Single substitutions in a minibinder against a galectin-related protein-like target

The target was a galectin-related protein-like sequence from Dipnotetrapodomorpha, possibly one domain of a larger protein.

Target sequence: MAENGICENADVYKGAIPGGMKPAMKIVIIGLVQSNPKRFTVTLGNSTEQEVDIGFQLEVNFQEKVAIRNAKISGKWGLQEKNIPYFPFSPGDTFKMEIICEHQCLRVLVDRQKLCDFAHRVDMQTLTVLKINGDVQLTKVA

Starting binder sequence: QKLSDKYLYLKKSQKINYKGYTFHFFDAQRKEDGETVYYAIAEKGDKYYVSPDGNVNVNNFSEKDAVEADSYDEALAILKKALQ

Co-folded model of the target and the binder:
Amino acid sequence: MAENGICENADVYKGAIPGGMKPAMKIVIIGLVQSNPKRFTVTLGNSTEQEVDIGFQLEVNFQEKVAIRNAKISGKWGLQEKNIPYFPFSPGDTFKMEIICEHQCLRVLVDRQKLCDFAHRVDMQTLTVLKINGDVQLTKVA
Amino acid sequence: QKLSDKYLYLKKSQKINYKGYTFHFFDAQRKEDGETVYYAIAEKGDKYYVSPDGNVNVNNFSEKDAVEADSYDEALAILKKALQ
Repeated sequence: MAENGICENADVYKGAIPGGMKPAMKIVIIGLVQSNPKRFTVTLGNSTEQEVDIGFQLEVNFQEKVAIRNAKISGKWGLQEKNIPYFPFSPGDTFKMEIICEHQCLRVLVDRQKLCDFAHRVDMQTLTVLKINGDVQLTKVA
Repeated sequence: QKLSDKYLYLKKSQKINYKGYTFHFFDAQRKEDGETVYYAIAEKGDKYYVSPDGNVNVNNFSEKDAVEADSYDEALAILKKALQ
């Protein structure tokens, strides 16, 4: 699958995933957390124009040190998943995030350690747009 | 309902080294909502520690609040009991 993930702006990225996610596909995000960060999000959704459905969102809140995962289906957010074994993000530090599509879940690694597994709530092939916004500067999205 | 009645599975997953501890993590997936939750046994020297509810984020782990065990197997038994 072709990536359109050349870093544009340190704060924002949007790229298509033609055909959506499939088992064994991996998204790699390399970034730098800003010096006084509040939050950033990583979103896999269905449409760039309306984003009515979001199949996976990971929202990092630096003050609370949480990484909240959820999905928005038919305009409604589902149950939040907050549990993580560690909080891997520090102001001013680089990170490597990998989102690996498995048959049953999206597996998220940060710096090669598993942060979470998120069971699929939508068909993975509908995950056709990756967006990243917030208080990070991106050096690679693939 | 003994060890995994509330969970679809409980599986050993990864180790995380942090501030002199080795945290032995387990993944557990709740039957109720499908969320994966993360439990751990913390190891330091020849001692083992289990938080009261078993759940651990290494960044805020408190040895003072944990139940101490003298072996991994004892700690695992404590963890499994906490998950009932």

All structures and effects on binding described here were predicted by computation, and none was measured.

1. The first mutant carried V37L in the binder's third strand, where the valine rested against N83 in a target loop. The mutant complex was predicted to be tighter than that of the starting design, the initial reference. The leucine only grazed N83, so the contacts did not explain the gain. V37L was kept in the new reference.

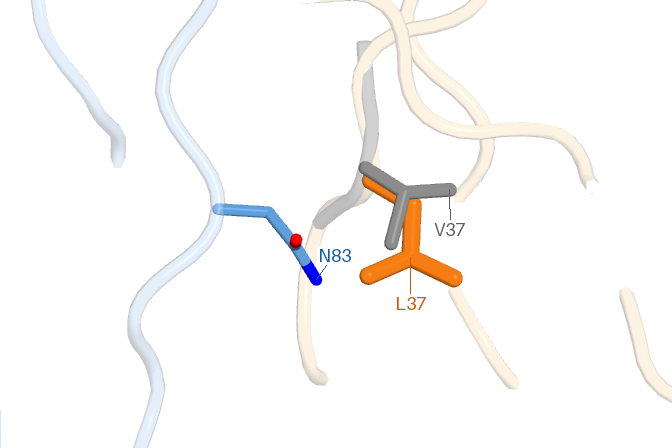
V37L beside target N83, with the old side chain in gray, the new one in orange and target residues in blue. Only one of the repeated predictions is pictured each time, with dashes for its possible hydrogen bonds; a bond that most other predictions lack is treated as absent in the text.

2. Y38W altered the next strand residue, a tyrosine that lay against target N83, I84, P85 and C116 and hydrogen-bonded to the backbone of D117. The model indicated that this mutant probably bound far less strongly than the reference. Tryptophan retained the loop contacts at N83 to P85 but lost C116 and D117 on the target strand, while binder E35 lost contact with target E81. The larger ring, which lacks a hydroxyl, seemed poorly suited to bridging loop and strand.

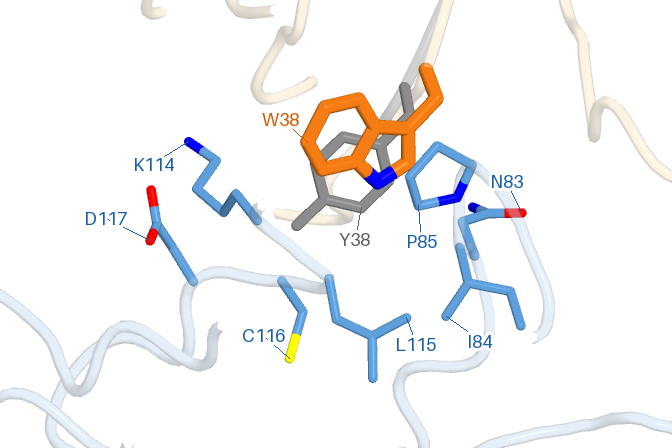
Y38W with target N83 to P85 and K114 to D117.

3. N59Q lengthened a binder loop residue that hydrogen-bonded to the backbone of target F87. With this substitution, predicted binding was essentially untouched. Glutamine kept the bond and also met target Y86, and binder I16 gained contact with target P85. Either amide could apparently serve the backbone, and the added contacts brought no clear benefit. The reference kept N59.

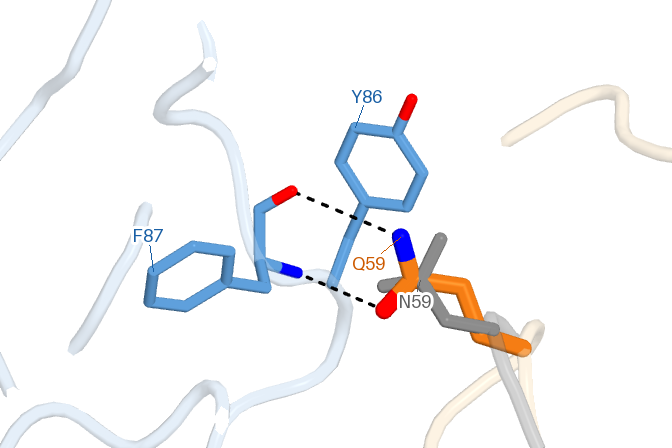
N59Q near target Y86 and F87.

4. Q14S shortened a residue in the binder's first strand that hydrogen-bonded to the backbone of target K114. In this mutant, the computed interaction was greatly weakened. No reliable bound arrangement emerged, so new contacts could not be assigned. Serine can form hydrogen bonds, but it may have been too short to reach the target strand.

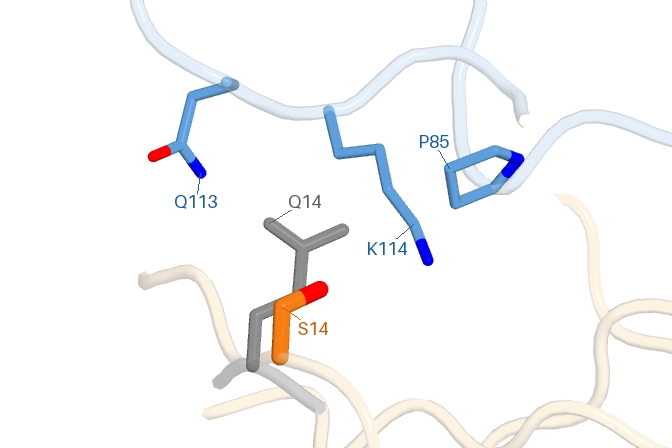
Q14S with target P85, Q113 and K114.

5. Q14Y placed an aromatic ring at the same position, again replacing the amide bonded to target K114. The binder appeared in the prediction to hold the target far less tightly. Its placement was again uncertain. Taken with serine, this suggested that a hydroxyl on either a short or a bulky side chain could not reproduce the reach and bonding geometry of glutamine.

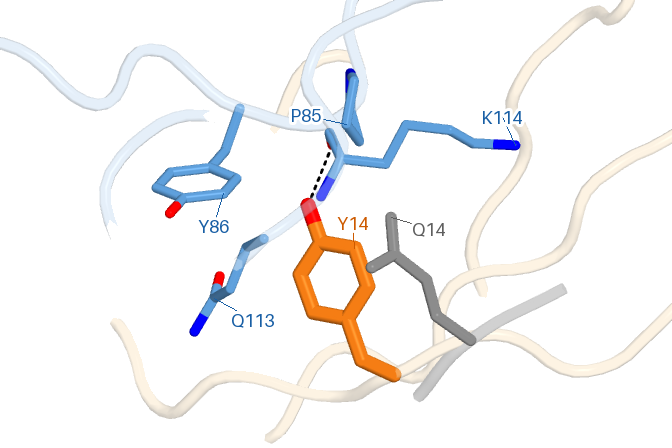
Q14Y with target P85, Y86, Q113 and K114.

6. N59V exchanged the binder loop amide bonded to the backbone of target F87 for a branched, nonpolar side chain. The resulting complex was predicted to be much looser than that of the reference. Valine made no consistent target contact, although binder I16 again met target P85. Since glutamine had been tolerated, the loss of hydrogen bonding was the likely cause.

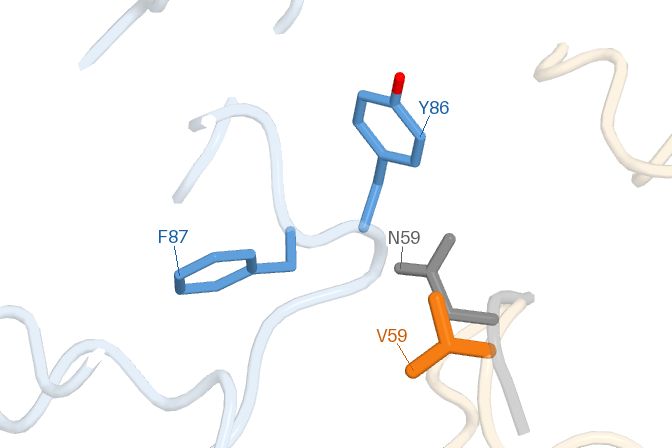
N59V near target Y86 and F87.

7. E35Q neutralized a glutamate in the binder's third strand that lay against target E81, placing two negative charges close together. According to the model, this mutant probably bound more strongly. Glutamine preserved the contact, the backbone of binder Y38 gained a hydrogen bond to target N83, and binder N55 no longer pressed against N83. Removing the repulsion with little change in shape plausibly let the strand settle against the target loop. The reference became E35Q/V37L.

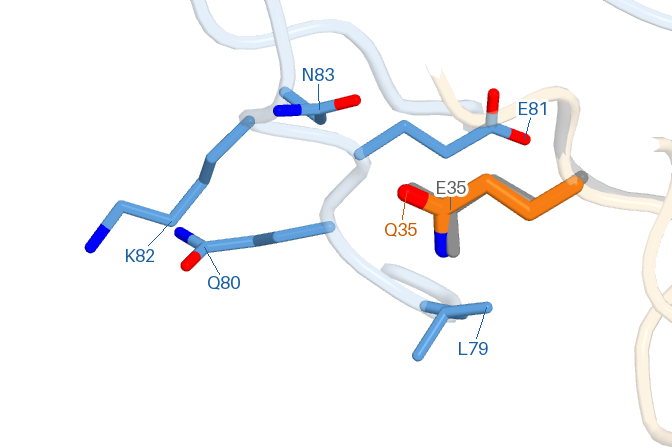
E35Q beside the target loop from L79 to N83.

8. G34L added a side chain in the binder's third strand, where glycine only brushed target A119. With the substitution made, binding was expected to improve. Leucine had equally marginal contact with A119, leaving the gain unexplained by contacts. Replacing a flexible glycine may have steadied the strand. The reference became G34L/E35Q/V37L.

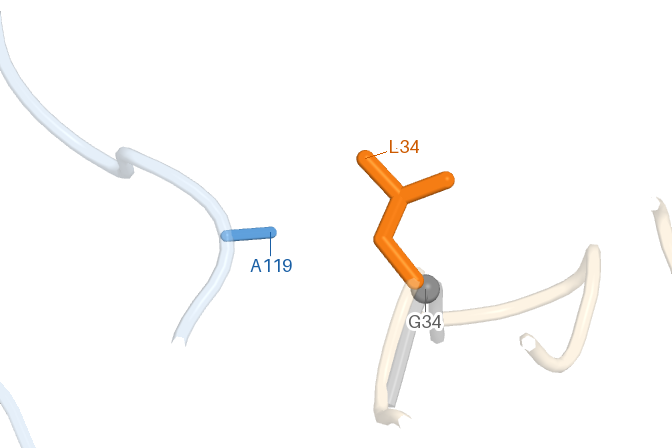
G34L near target A119.

9. Y38W was tested again in this background, where binder Y38 touched target N83 to P85 and C116, bonded to the D117 backbone, and bonded through its own backbone to N83. The modelled interaction was weakened, though less severely than in mutant 2. Tryptophan kept the loop contacts but traded C116 and D117 for contact with target K114 and a bond to the L115 backbone. Binder T36 now touched D117 and bonded to its backbone, while binder N55 lost its bond to N83. This rearrangement may have partly compensated for the missing tyrosine, but the reference stood.

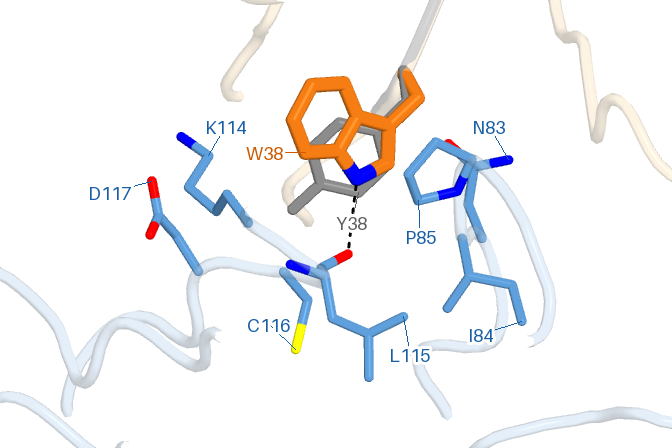
Y38W in the G34L/E35Q/V37L background, with target N83 to P85 and K114 to D117.

10. F25M replaced an aromatic ring in the binder's second strand that sat against target P85. With methionine, the binder appeared in the model to bind much less tightly. Contact with P85 persisted and binder Q35 gained a bond to the backbone of target Q80, but the bond from the binder Y38 backbone to target N83 disappeared. Aromatic faces stack well on proline, and a flexible chain probably offered poorer support.

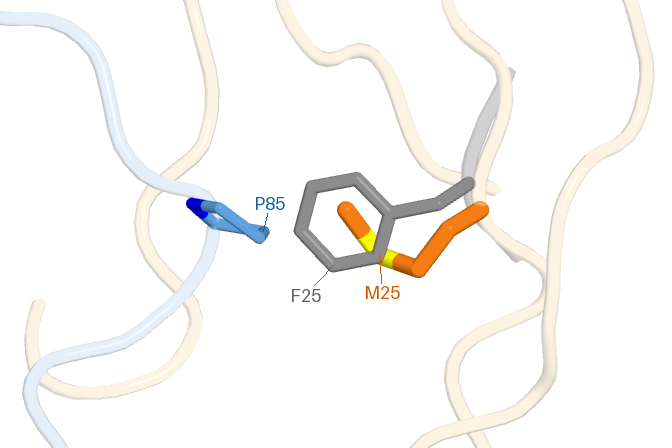
F25M beside target P85.

11. Y38R introduced a positive charge in place of the binder tyrosine spanning target N83 to P85, C116 and D117. The complex was computed to be far weaker than that of the reference. The model found no dependable binding orientation. Although target D117 is acidic, tyrosine had bonded to its backbone, and a flexible, charged side chain was presumably a poor replacement for a ring lying against I84, P85 and C116.

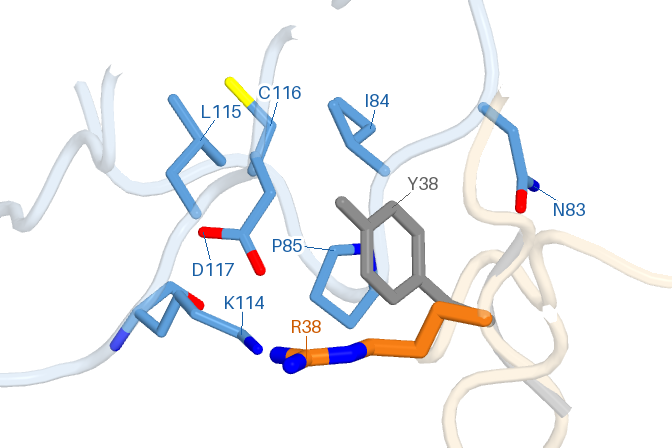
Y38R overlaid on the reference pose, with target N83 to P85 and K114 to D117.

12. D70S removed a charge from a binder loop position with no persistent target contact. By prediction, this mutant probably bound about as strongly as the reference. Serine also stayed clear of the target, consistent with a position outside the interface. The substitution was not retained.

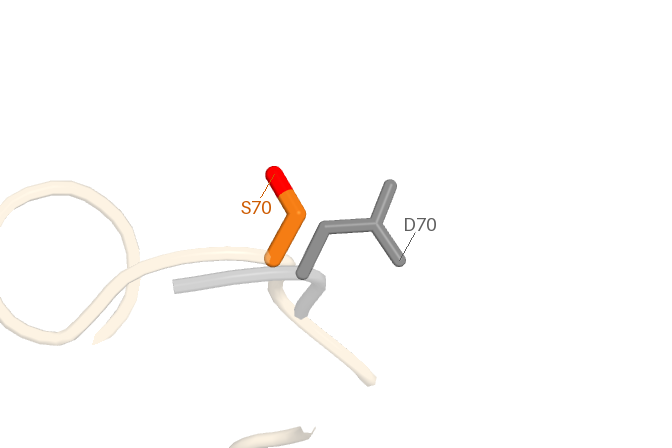
D70S, with no target residue close enough to be drawn.

13. Y38H put a smaller, polar ring in place of the binder tyrosine that linked target N83 to P85 with C116 and D117. With this change, predicted binding was severely compromised. No trustworthy pose was obtained. Aromatic character alone seemed insufficient, perhaps because histidine could neither cover the same surface nor reach the D117 backbone.

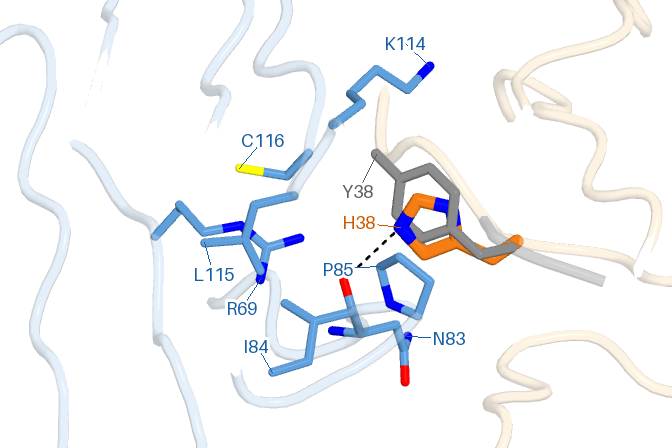
Y38H with target R69, N83 to P85 and K114 to C116.

14. L76Y changed a residue in the binder's helix that had no steady engagement with the target. The computed interaction was preserved at about the reference level. Tyrosine likewise made no lasting contact, so its extra bulk probably had no bearing on the interface. The reference kept L76.

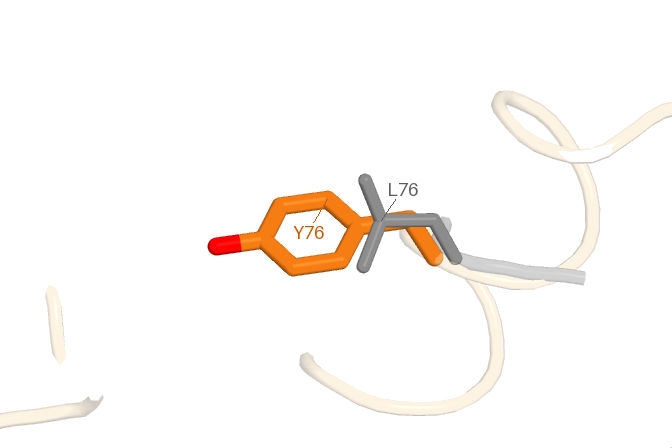
L76Y, with no target residue near enough to be shown.

15. D33F replaced a binder loop aspartate that leaned against target L79. In the model, the binder appeared to bind far less tightly. Phenylalanine made no stable target contact despite the nearby leucine, and the bond from the binder Y38 backbone to target N83 was lost. Aspartate often stabilizes turns, so it may have shaped the loop leading into the third strand.

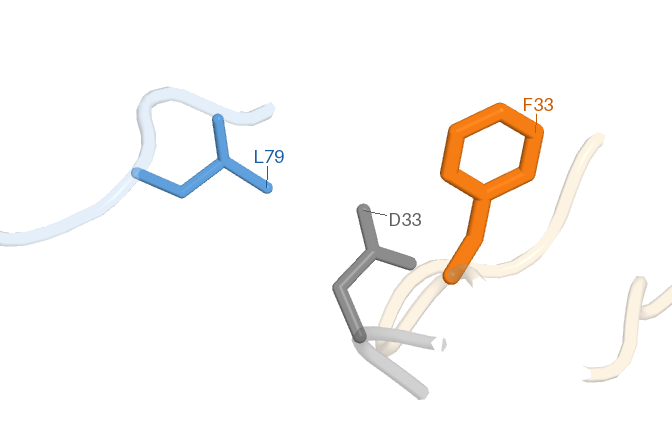
D33F near target L79.

16. L37V reversed the first substitution, at a binder strand position where leucine now lay against target N83. The complex was predicted to be less tight than that of the reference. Valine made only glancing contact with N83. Leucine's extra reach may have helped here, although the contacts in mutant 1 had not shown this. Both comparisons favored L37, which was kept.

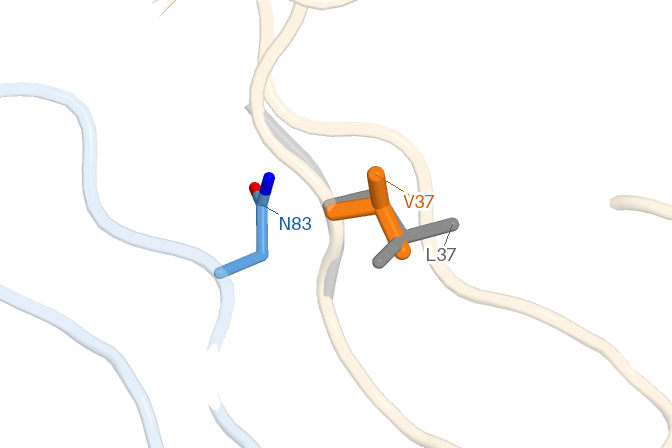
L37V beside target N83.

17. Y38L substituted an aliphatic side chain for the binder tyrosine that contacted target N83 to P85, C116 and D117. The prediction was that this mutant probably bound much less strongly. Leucine still touched N83 to P85 but lost C116 and both hydrogen bonds, and binder L37 lost contact with N83. A new bond from binder S13 to target K114 and contact between binder I16 and target P85 did not compensate. Hydrophobicity alone apparently could not connect the target loop and strand as tyrosine did.

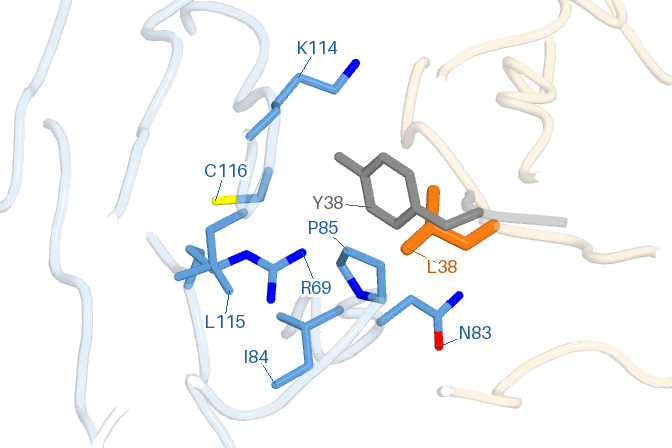
Y38L with target R69, N83 to P85 and K114 to C116.

The best design overall was G34L/E35Q/V37L, which had a confidently modelled interface and was predicted to bind far more tightly than the starting binder.

Final binder sequence: QKLSDKYLYLKKSQKINYKGYTFHFFDAQRKEDLQTLYYAIAEKGDKYYVSPDGNVNVNNFSEKDAVEADSYDEALAILKKALQ

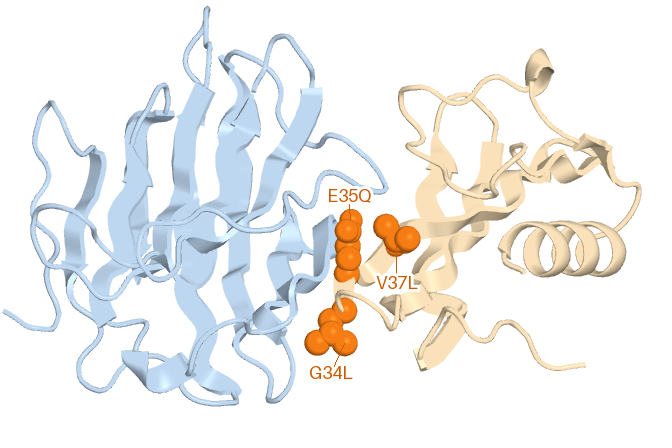
The whole final complex, with the target in pale blue, the binder in pale orange and the side chains that differ from the start as orange spheres.

The predictions favored a binder that engaged both the target loop from L79 to F87 and the strand from Q113 to D117. Binder Y38 joined the two, apparently needing both its ring and a hydroxyl able to reach the D117 backbone. Tryptophan, arginine, histidine and leucine all fared worse. The model also preferred an aromatic ring at binder position 25 against target P85, glutamine at 14 for the target K114 backbone, and either amide at 59 for the target F87 backbone.

Along the binder's third strand, the predictions favored neutral glutamine at 35 beside target E81, leucine at 37 beside target N83 and, for less clear reasons, leucine at 34. Binder I16, N55, N57, V58 and D27, which formed a salt bridge with target K114, also lined the interface but were never varied, while the substitutions at 70 and 76 made little difference. The changes disfavored by the model were a negative charge facing target E81, a bulky ring in place of binder D33, a flexible chain in place of F25, and the loss of side chains that hydrogen-bonded to the target backbone.